The target was an FeS cluster biogenesis domain-containing protein from Lactobacillaceae.

Target sequence: MKITFTQAAIDRLQKFTGDDVKIVLDFDDGVGPFSNEANCTLALSFNLLFVNKDQDLSEFGSVLDSNLGPVYAKPYSTQQMDEDMTIDVNAKYLRYSLAGRGGELDPALGIKQIA

Starting antibody Fv, numbered sequentially along each chain: VH: QVQLVQSGAEVKKPGSSVKVSCKASGYTSTILFISWVRQAPGQGLEYLGIIVRIKDATNYNEKFKGRVTITADKSTSTAYMELSSLRSEDTAVYYCARSHTVRAPSWKGLDVWGQGTMVTVSS VL: DVVMTQSPLSLPVTLGQPASISCRSSQSLVDKYGYNGVYWFQQRPGQSPRRLIYKADYRASGVPDRFSGSGSGTDFTLKISRVEAEDVGVYYCMQGLNLSATFGQGTKLEIK

Predicted complex (target, then binder):
């Protein structure tokens, strides 16, 4: 399972990377330490998190390969992902997207830093 | 390749209920949302409701006033739509359709449709 | 409720000529991310609907490039640059901004 960041995405996101940062692809279904969604809503989202390595990431036990290094995910959330995924950005609107083989997974992918 | 296969045609009496199934096959990990839409003979499309398959959250068209219930069985990759207190005007083809694109509030889907289930309500 | 109004409801077209279908909404369909929550579907005789266009102007995979969508806010258009015999059917717009989606009345496209 692999994520390819486009060069446009890398140019904007690499400033958030570093030796003390782990990258997380978080499927927010209302459960988990970084969730913003209520459990009983229709709301689902993906967020790309740049997390300080000191944070508790024990729930993010799956590792995805990427051209920005390892990306961690909740094991059950990988069922909602594709084998090959792309993260891109629309530079005009600064909107990130997550896409897979079946098309868009999230057309407004969230980008967050967790200190 | 994702496919949605629906249960067969049904003939029902007024006042009864019907339960239509929608079974997903193929690459089922891309099925997060199942919507139900109906089409009366010679008429247009009408939205009934939606379920988020992984969390059993639903939303219904208010027109049906609690007559519609949508459920899902994750173990069999099957969604169900039940319509109660049937009337002759409920005669229609009932479709399920899926989406896997997230990010509320926008709908992102209906990109794969089932073959339809004819439900006929007559005395 | 968001009302979607299509015109025309009947569209006879000469083979090879362009076709245009209008859809108007009773309120703006721009979402908080700047996308238009408008979708176009084709239903050939005896078949299930098929998605042609999503988010007003994005062509779905496998849809020929003679189909295009445009518009913003409340006014949207589906265009077929050159109608082919296989394009016969009914075309629906749908608003997907709200959880309770609504469809236009449909436009029946026929070859003259």
């Amino acid at each position: 399972m692999k994520i390819t960041f486009t060069q446009a995405a890398i140019d904007r996101l690499q400033k958030f990377t570093g030796d003390d940062v782990k990258i997380v692809l978080d499927f927010d279904d209302g459960v988990g330490p970084f969730s913003n969604e209520a459990n009983c809503t229709l709301a689902l989202s993906f967020n790309l998190l740049f997390v300080n390595k000191d944070q508790d990431l024990s729930e993010f036990g799956s590792v995805l390969d990427s051209n920005l290094g390892p990306v961690y995910a909740k094991p059950y959330s990988t069922q909602q992902m594709d084998e090959d995924m792309t993260i891109d950005v629309n530079a005009k609107y600064l909107r990130y997207s997550l896409a897979g083989r079946g098309g868009e997974l999230d057309p407004a992918l969230g980008i967050k830093q967790i200190a | 390749q994702v496919q949605l296969v629906q249960s067969g045609a049904e003939v029902k009496k007024p006042g009864s209920s019907v339960k239509v199934s929608c079974k997903a096959s193929g690459y089922t990990s891309t099925i997060l949302f199942i919507s139900w839409v109906r089409q009366a003979p010679g008429q247009g499309l009408e939205y009934l409701g939606i379920i988020v398959r992984i969390k059993d959250a639903t939303n219904y068209n208010e027109k049906f006033k609690g007559r519609v219930t949508i459920t899902a069985d994750k173990s069999t990759s099957t969604a169900y739509m039940e319509l109660s207190s049937l009337r002759s005007e409920d005669t229609a083809v009932y479709y399920c359709a899926r989406s896997h694109t997230v990010r509320a509030p926008s709908w992102k889907g209906l990109d794969v449709w089932g073959q339809g289930t004819m439900v006929t309500v007559s005395s | 409720d968001v009302v979607m109004t299509q015109s025309p409801l009947s569209l006879p077209v000469t083979l090879g000529q362009p076709a245009s279908i209008s859809c108007r909404s009773s309120q703006s369909l721009v979402d908080k991310y700047g996308y238009n929550g408008v979708y176009w579907f084709q239903q050939r005789p005896g078949q299930s609907p098929r998605r042609l266009i999503y988010k007003a102007d994005y062509r779905a995979s496998g849809v020929p490039d003679r189909f295009s969508g445009s518009g913003s806010g409340t006014d949207f258009t589906l265009k077929i640059s050159r109608v082919e015999a296989e394009d016969v059917g009914v075309y629906y717009c749908m608003q997907g901004l709200n959880l309770s989606a609504t469809f236009g009345q449909g436009t029946k496209l026929e070859i003259k």

All structures and binding outcomes here were computed, and none was checked by experiment.

## Heavy H100R

The heavy H100R mutant was predicted to bind better than the starting design. In CDR-H3, the histidine had hydrogen-bonded to the backbone of target G102 and E104. Arginine traded those bonds for a salt bridge with target D82 and packing against target L105, while light L99 lost contact with target L42. A long, positively charged side chain able to reach the aspartate was probably worth more than the contacts given up. This mutant became the working design.

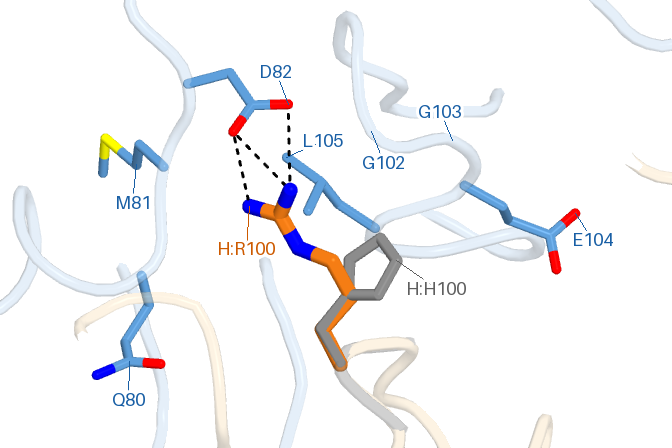
Heavy H100R near target D82, G102, E104 and L105, with the old side chain in gray, the new one in orange and target residues in blue. These views use one predicted model apiece and draw its polar contacts as dashes; some don't hold up in repeat predictions, and the text doesn't count them.

## Heavy V102Y

With heavy V102Y, predicted binding went down sharply from the working design. This CDR-H3 valine sat against target L44, S45, F46 and D106, and its backbone paired with that of target L105. Tyrosine kept the backbone bond, hydrogen-bonded to target Q80 and added packing with target F27, Q80 and L105, but left S45 and D106. The new contacts did not make a better interface, which suggested that the site suited a compact side chain more than a large ring. Valine stayed.

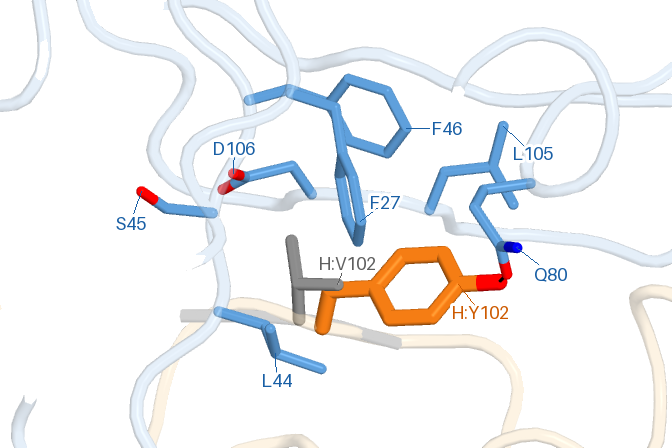
Heavy V102Y among target F27, L44, S45, F46, Q80, L105 and D106.

## Heavy S29T

For heavy S29T, binding was expected to hold. The CDR-H1 serine rested against Q79 in a target helix, and threonine only grazed it. Elsewhere, heavy K55 moved a hydrogen bond from the backbone of target D29 to that of C40. Either small hydroxyl side chain seemed acceptable, and serine was kept.

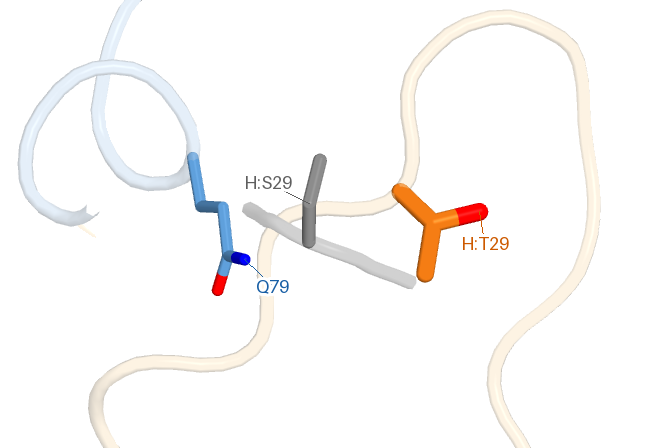
Heavy S29T beside target Q79.

## Heavy T101Y

Compared with the working design, heavy T101Y came out far worse in the prediction. The CDR-H3 threonine had hydrogen-bonded to the backbone of target E104 and fitted against E104 and P107. The tyrosine mutant could not be placed reliably on the target, so its contacts were unknown. An aromatic ring may have been too large where the loop ran so close to the target backbone. The mutation was dropped.

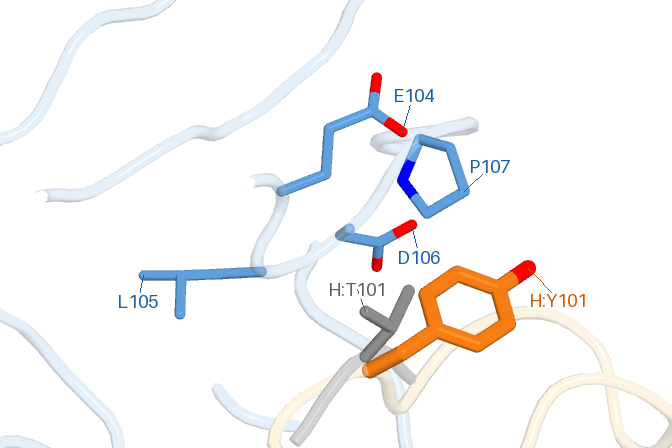
Heavy T101Y with target E104, L105, D106 and P107.

## Heavy R100K

The heavy R100K mutant was predicted to bind less well than the working design. Lysine preserved both the salt bridge to target D82 and the packing with target L105, and it also touched target G102, so lost contacts did not explain the decline. Arginine's flat guanidinium group may have met the carboxylate with better geometry than lysine's amine did. Arginine was retained.

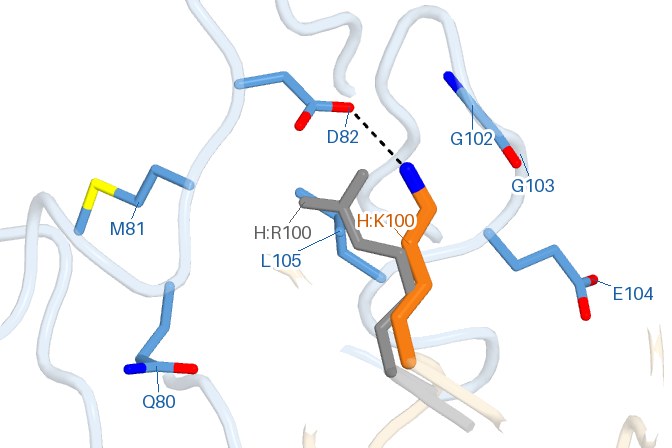
Heavy R100K near target D82, G102 and L105.

## Heavy Y27N

With heavy Y27N, computed binding stayed put. This CDR-H1 tyrosine had hydrogen-bonded to target D82 in the starting design, but it had no persistent contact in the working design, and neither did asparagine. Some light chain contacts shifted, including the loss of a salt bridge from light D57 to target K92, without an evident net cost. The mutation was not carried forward.

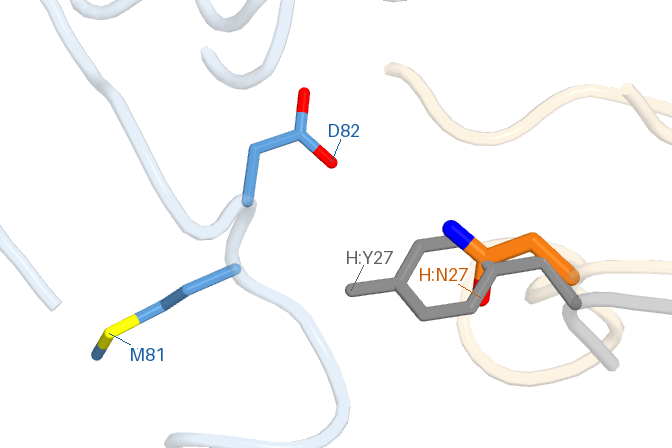
Heavy Y27N with target M81 and D82.

## Heavy T101K

For heavy T101K, binding was expected to fall steeply. Lysine might have looked like a natural partner for target E104, but threonine's hydrogen bond went to that residue's backbone, and light K55 already paired with its charge. No dependable bound arrangement emerged for the mutant. As with tyrosine, size was a plausible problem, and threonine stayed.

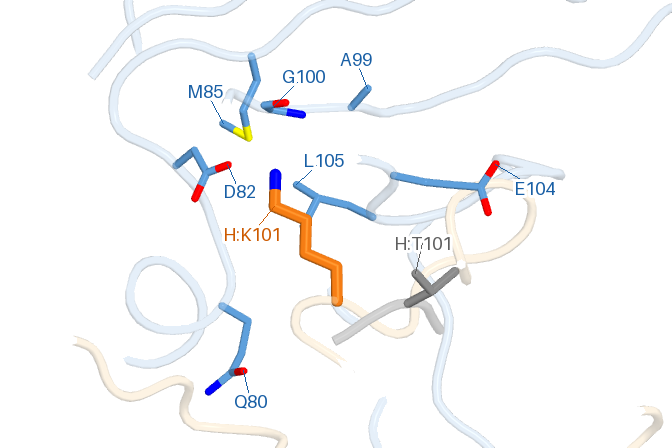
Heavy T101K laid onto the working design's pose, with target Q80, D82, E104 and L105 among the residues drawn.

## Heavy N59S

Set against the working design, heavy N59S was predicted to be about equivalent. Both asparagine and serine only brushed target L42 from this CDR-H2 position. Shortening a polar side chain at the rim apparently changed little, and the working design kept asparagine.

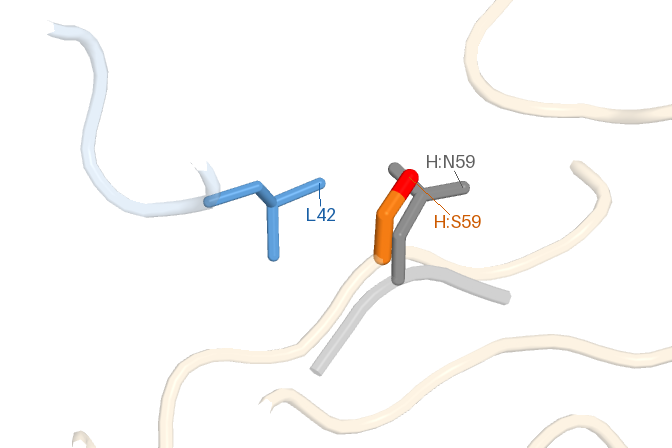
Heavy N59S beside target L42.

## Heavy R103I

The heavy R103I mutant was predicted to bind far worse. This CDR-H3 arginine had formed a salt bridge with target D106, hydrogen-bonded to the backbone of target F46 and A108, and lain against S45, D106 and A108. Its own backbone also paired with that of target L44. Isoleucine offered neither charge nor side-chain hydrogen bond donors, which could explain why the mutant's placement on the target was uncertain. It was discarded.

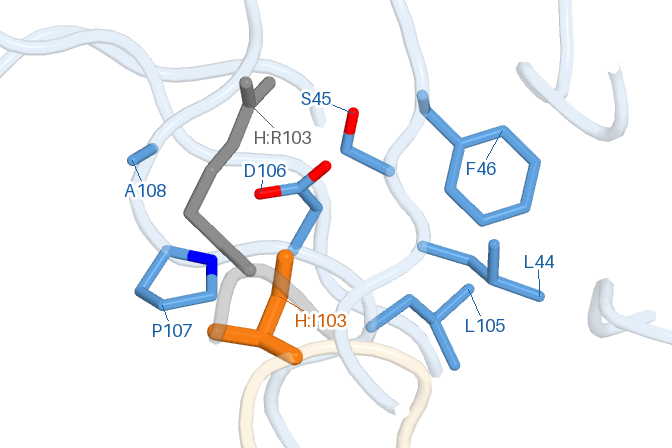
Heavy R103I among target L44, S45, F46, D106 and A108.

## Heavy T101S

With heavy T101S, modelled binding remained about level. Serine lost threonine's contact with target P107 and its bond to the backbone of target E104, but it stayed against E104 and hydrogen-bonded to the side chain instead. Together with the tyrosine and lysine results, this pointed to a preference for a small residue, perhaps one with a hydroxyl. Threonine remained in place.

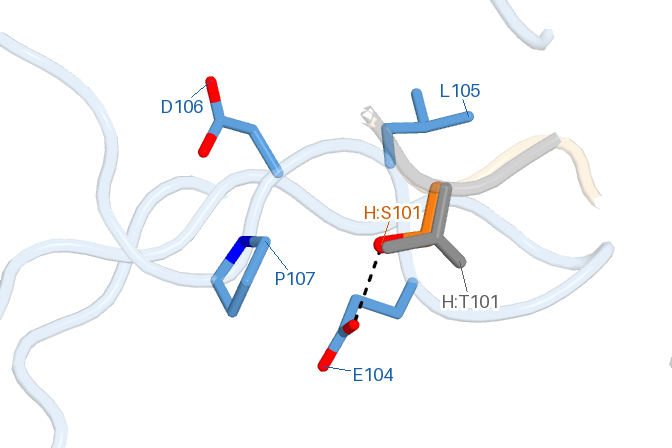
Heavy T101S with target E104, L105, D106 and P107.

## Heavy T101W

For heavy T101W, the model expected a large drop in binding. Threonine's close fit with target E104 and P107 gave way to a complex too uncertain to read contacts from. That agreed with the idea of limited room at this position, and the working design was unchanged.

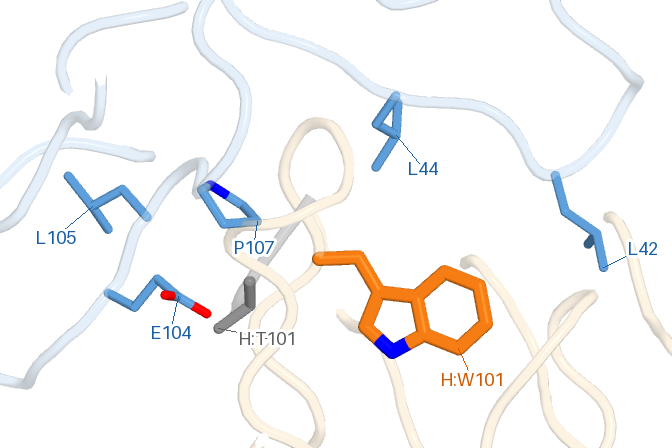
Heavy T101W laid onto the working design's pose, with target L42, L44, E104, L105 and P107.

## Heavy W107V

Relative to the working design, heavy W107V was computed to be much the same. Neither residue held a lasting contact with the target from this part of CDR-H3, although light L99 regained target L42 in the mutant. The large indole seemed dispensable in this background, but the mutation was not adopted.

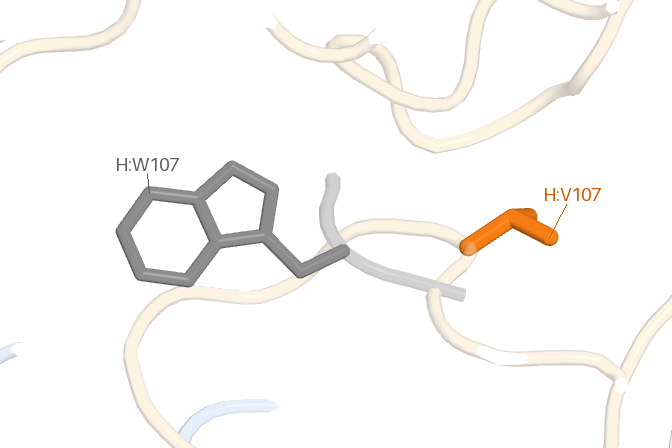
Heavy W107V with the old binder laid onto the new pose and no target residue close enough to draw.

## Light Y35F

The light Y35F mutant was predicted to bind about as well as the working design. The CDR-L1 tyrosine had leaned on target Y93 and P107 and hydrogen-bonded to the P107 backbone. Phenylalanine, lacking the hydroxyl, lost that bond and sat against target R95 and P107. Some contacts elsewhere also disappeared, including heavy I54 with target L44. The ring may have mattered more than its hydroxyl, though no nonaromatic residue was tried. Tyrosine was kept.

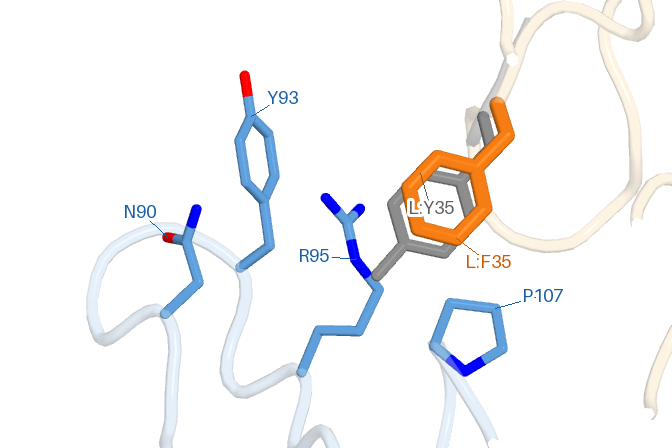
Light Y35F near target N90, Y93, R95 and P107.

## Heavy G109N

With heavy G109N, predicted binding went up. The CDR-H3 glycine had made no regular contact, and asparagine only skimmed target E104. Nearby, heavy T101 gained a hydrogen bond to the target E104 side chain, and heavy R103 picked up target P107 while losing its backbone bond to target L44. The benefit may therefore have been indirect, with the replacement of a flexible glycine changing how the loop sat. This mutant, which also carried heavy H100R, became the working design.

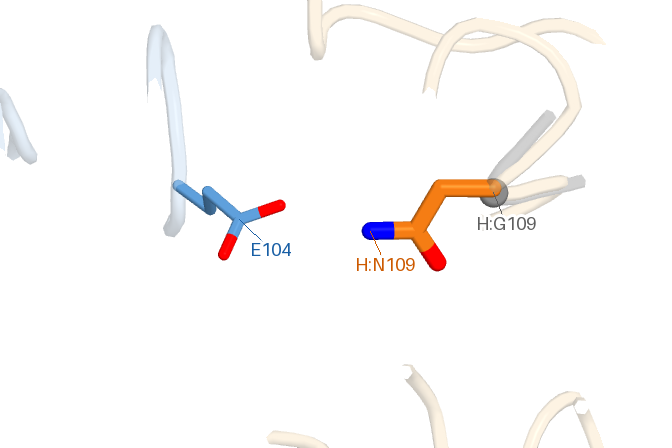
Heavy G109N beside target E104.

## Heavy R103H

For heavy R103H, binding was expected to fall. Histidine kept contact with target S45 and A108, still bonded to the A108 backbone, and restored the backbone pairing with target L44. However, the salt bridge to target D106 became a hydrogen bond, and the links to target F46 and P107 were lost. Keeping part of arginine's polar network may explain why the penalty was milder than isoleucine's had been in the earlier background. Arginine stayed.

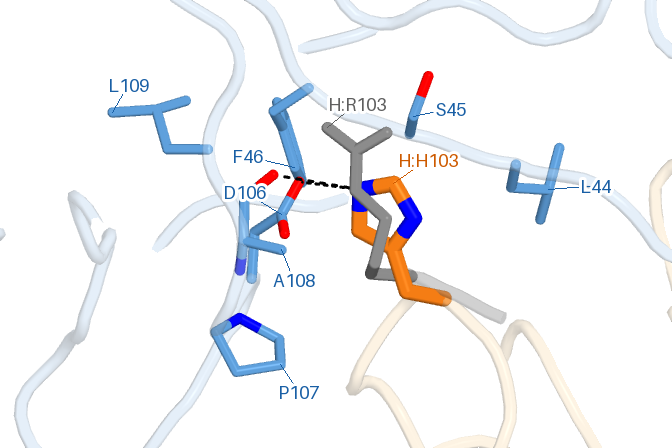
Heavy R103H among target L44, S45, F46, D106, P107 and A108.

## The final design and what the predictions favored

The best design of the series was heavy H100R/G109N. It was predicted to bind far better than the start, with moderate confidence in its modelled interface.

Final sequence: VH: QVQLVQSGAEVKKPGSSVKVSCKASGYTSTILFISWVRQAPGQGLEYLGIIVRIKDATNYNEKFKGRVTITADKSTSTAYMELSSLRSEDTAVYYCARSRTVRAPSWKNLDVWGQGTMVTVSS VL: DVVMTQSPLSLPVTLGQPASISCRSSQSLVDKYGYNGVYWFQQRPGQSPRRLIYKADYRASGVPDRFSGSGSGTDFTLKISRVEAEDVGVYYCMQGLNLSATFGQGTKLEIK

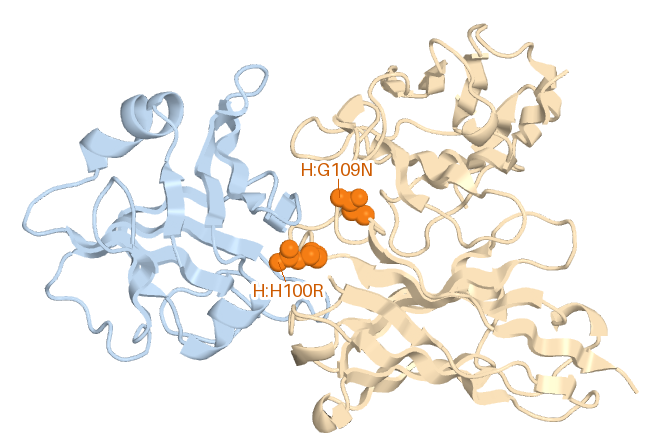
The whole final complex, with the target in pale blue, the binder in pale orange and the heavy H100R/G109N side chains as orange spheres.

The predictions favored a CDR-H3 lying closely along target E104 to A108, with heavy positions 100 to 103 carrying the interface. They preferred arginine at heavy 100 for target D82, threonine or serine at heavy 101 beside target E104, compact valine at heavy 102 against target L44 and F46, and arginine at heavy 103 for target D106 and the nearby backbone. Asparagine was favored over glycine at heavy 109.

Around that core, heavy F33, V52, I54 and K55 covered target L44 and its neighbors, and light K55 paired with target E104, although none of these was varied. Heavy 27, 29, 59 and 107 and light 35 tolerated the mutations tried. The changes to avoid, by these predictions, were long or bulky side chains at heavy 101, tyrosine at heavy 102, and replacement of either arginine, even by lysine at heavy 100 or histidine at heavy 103.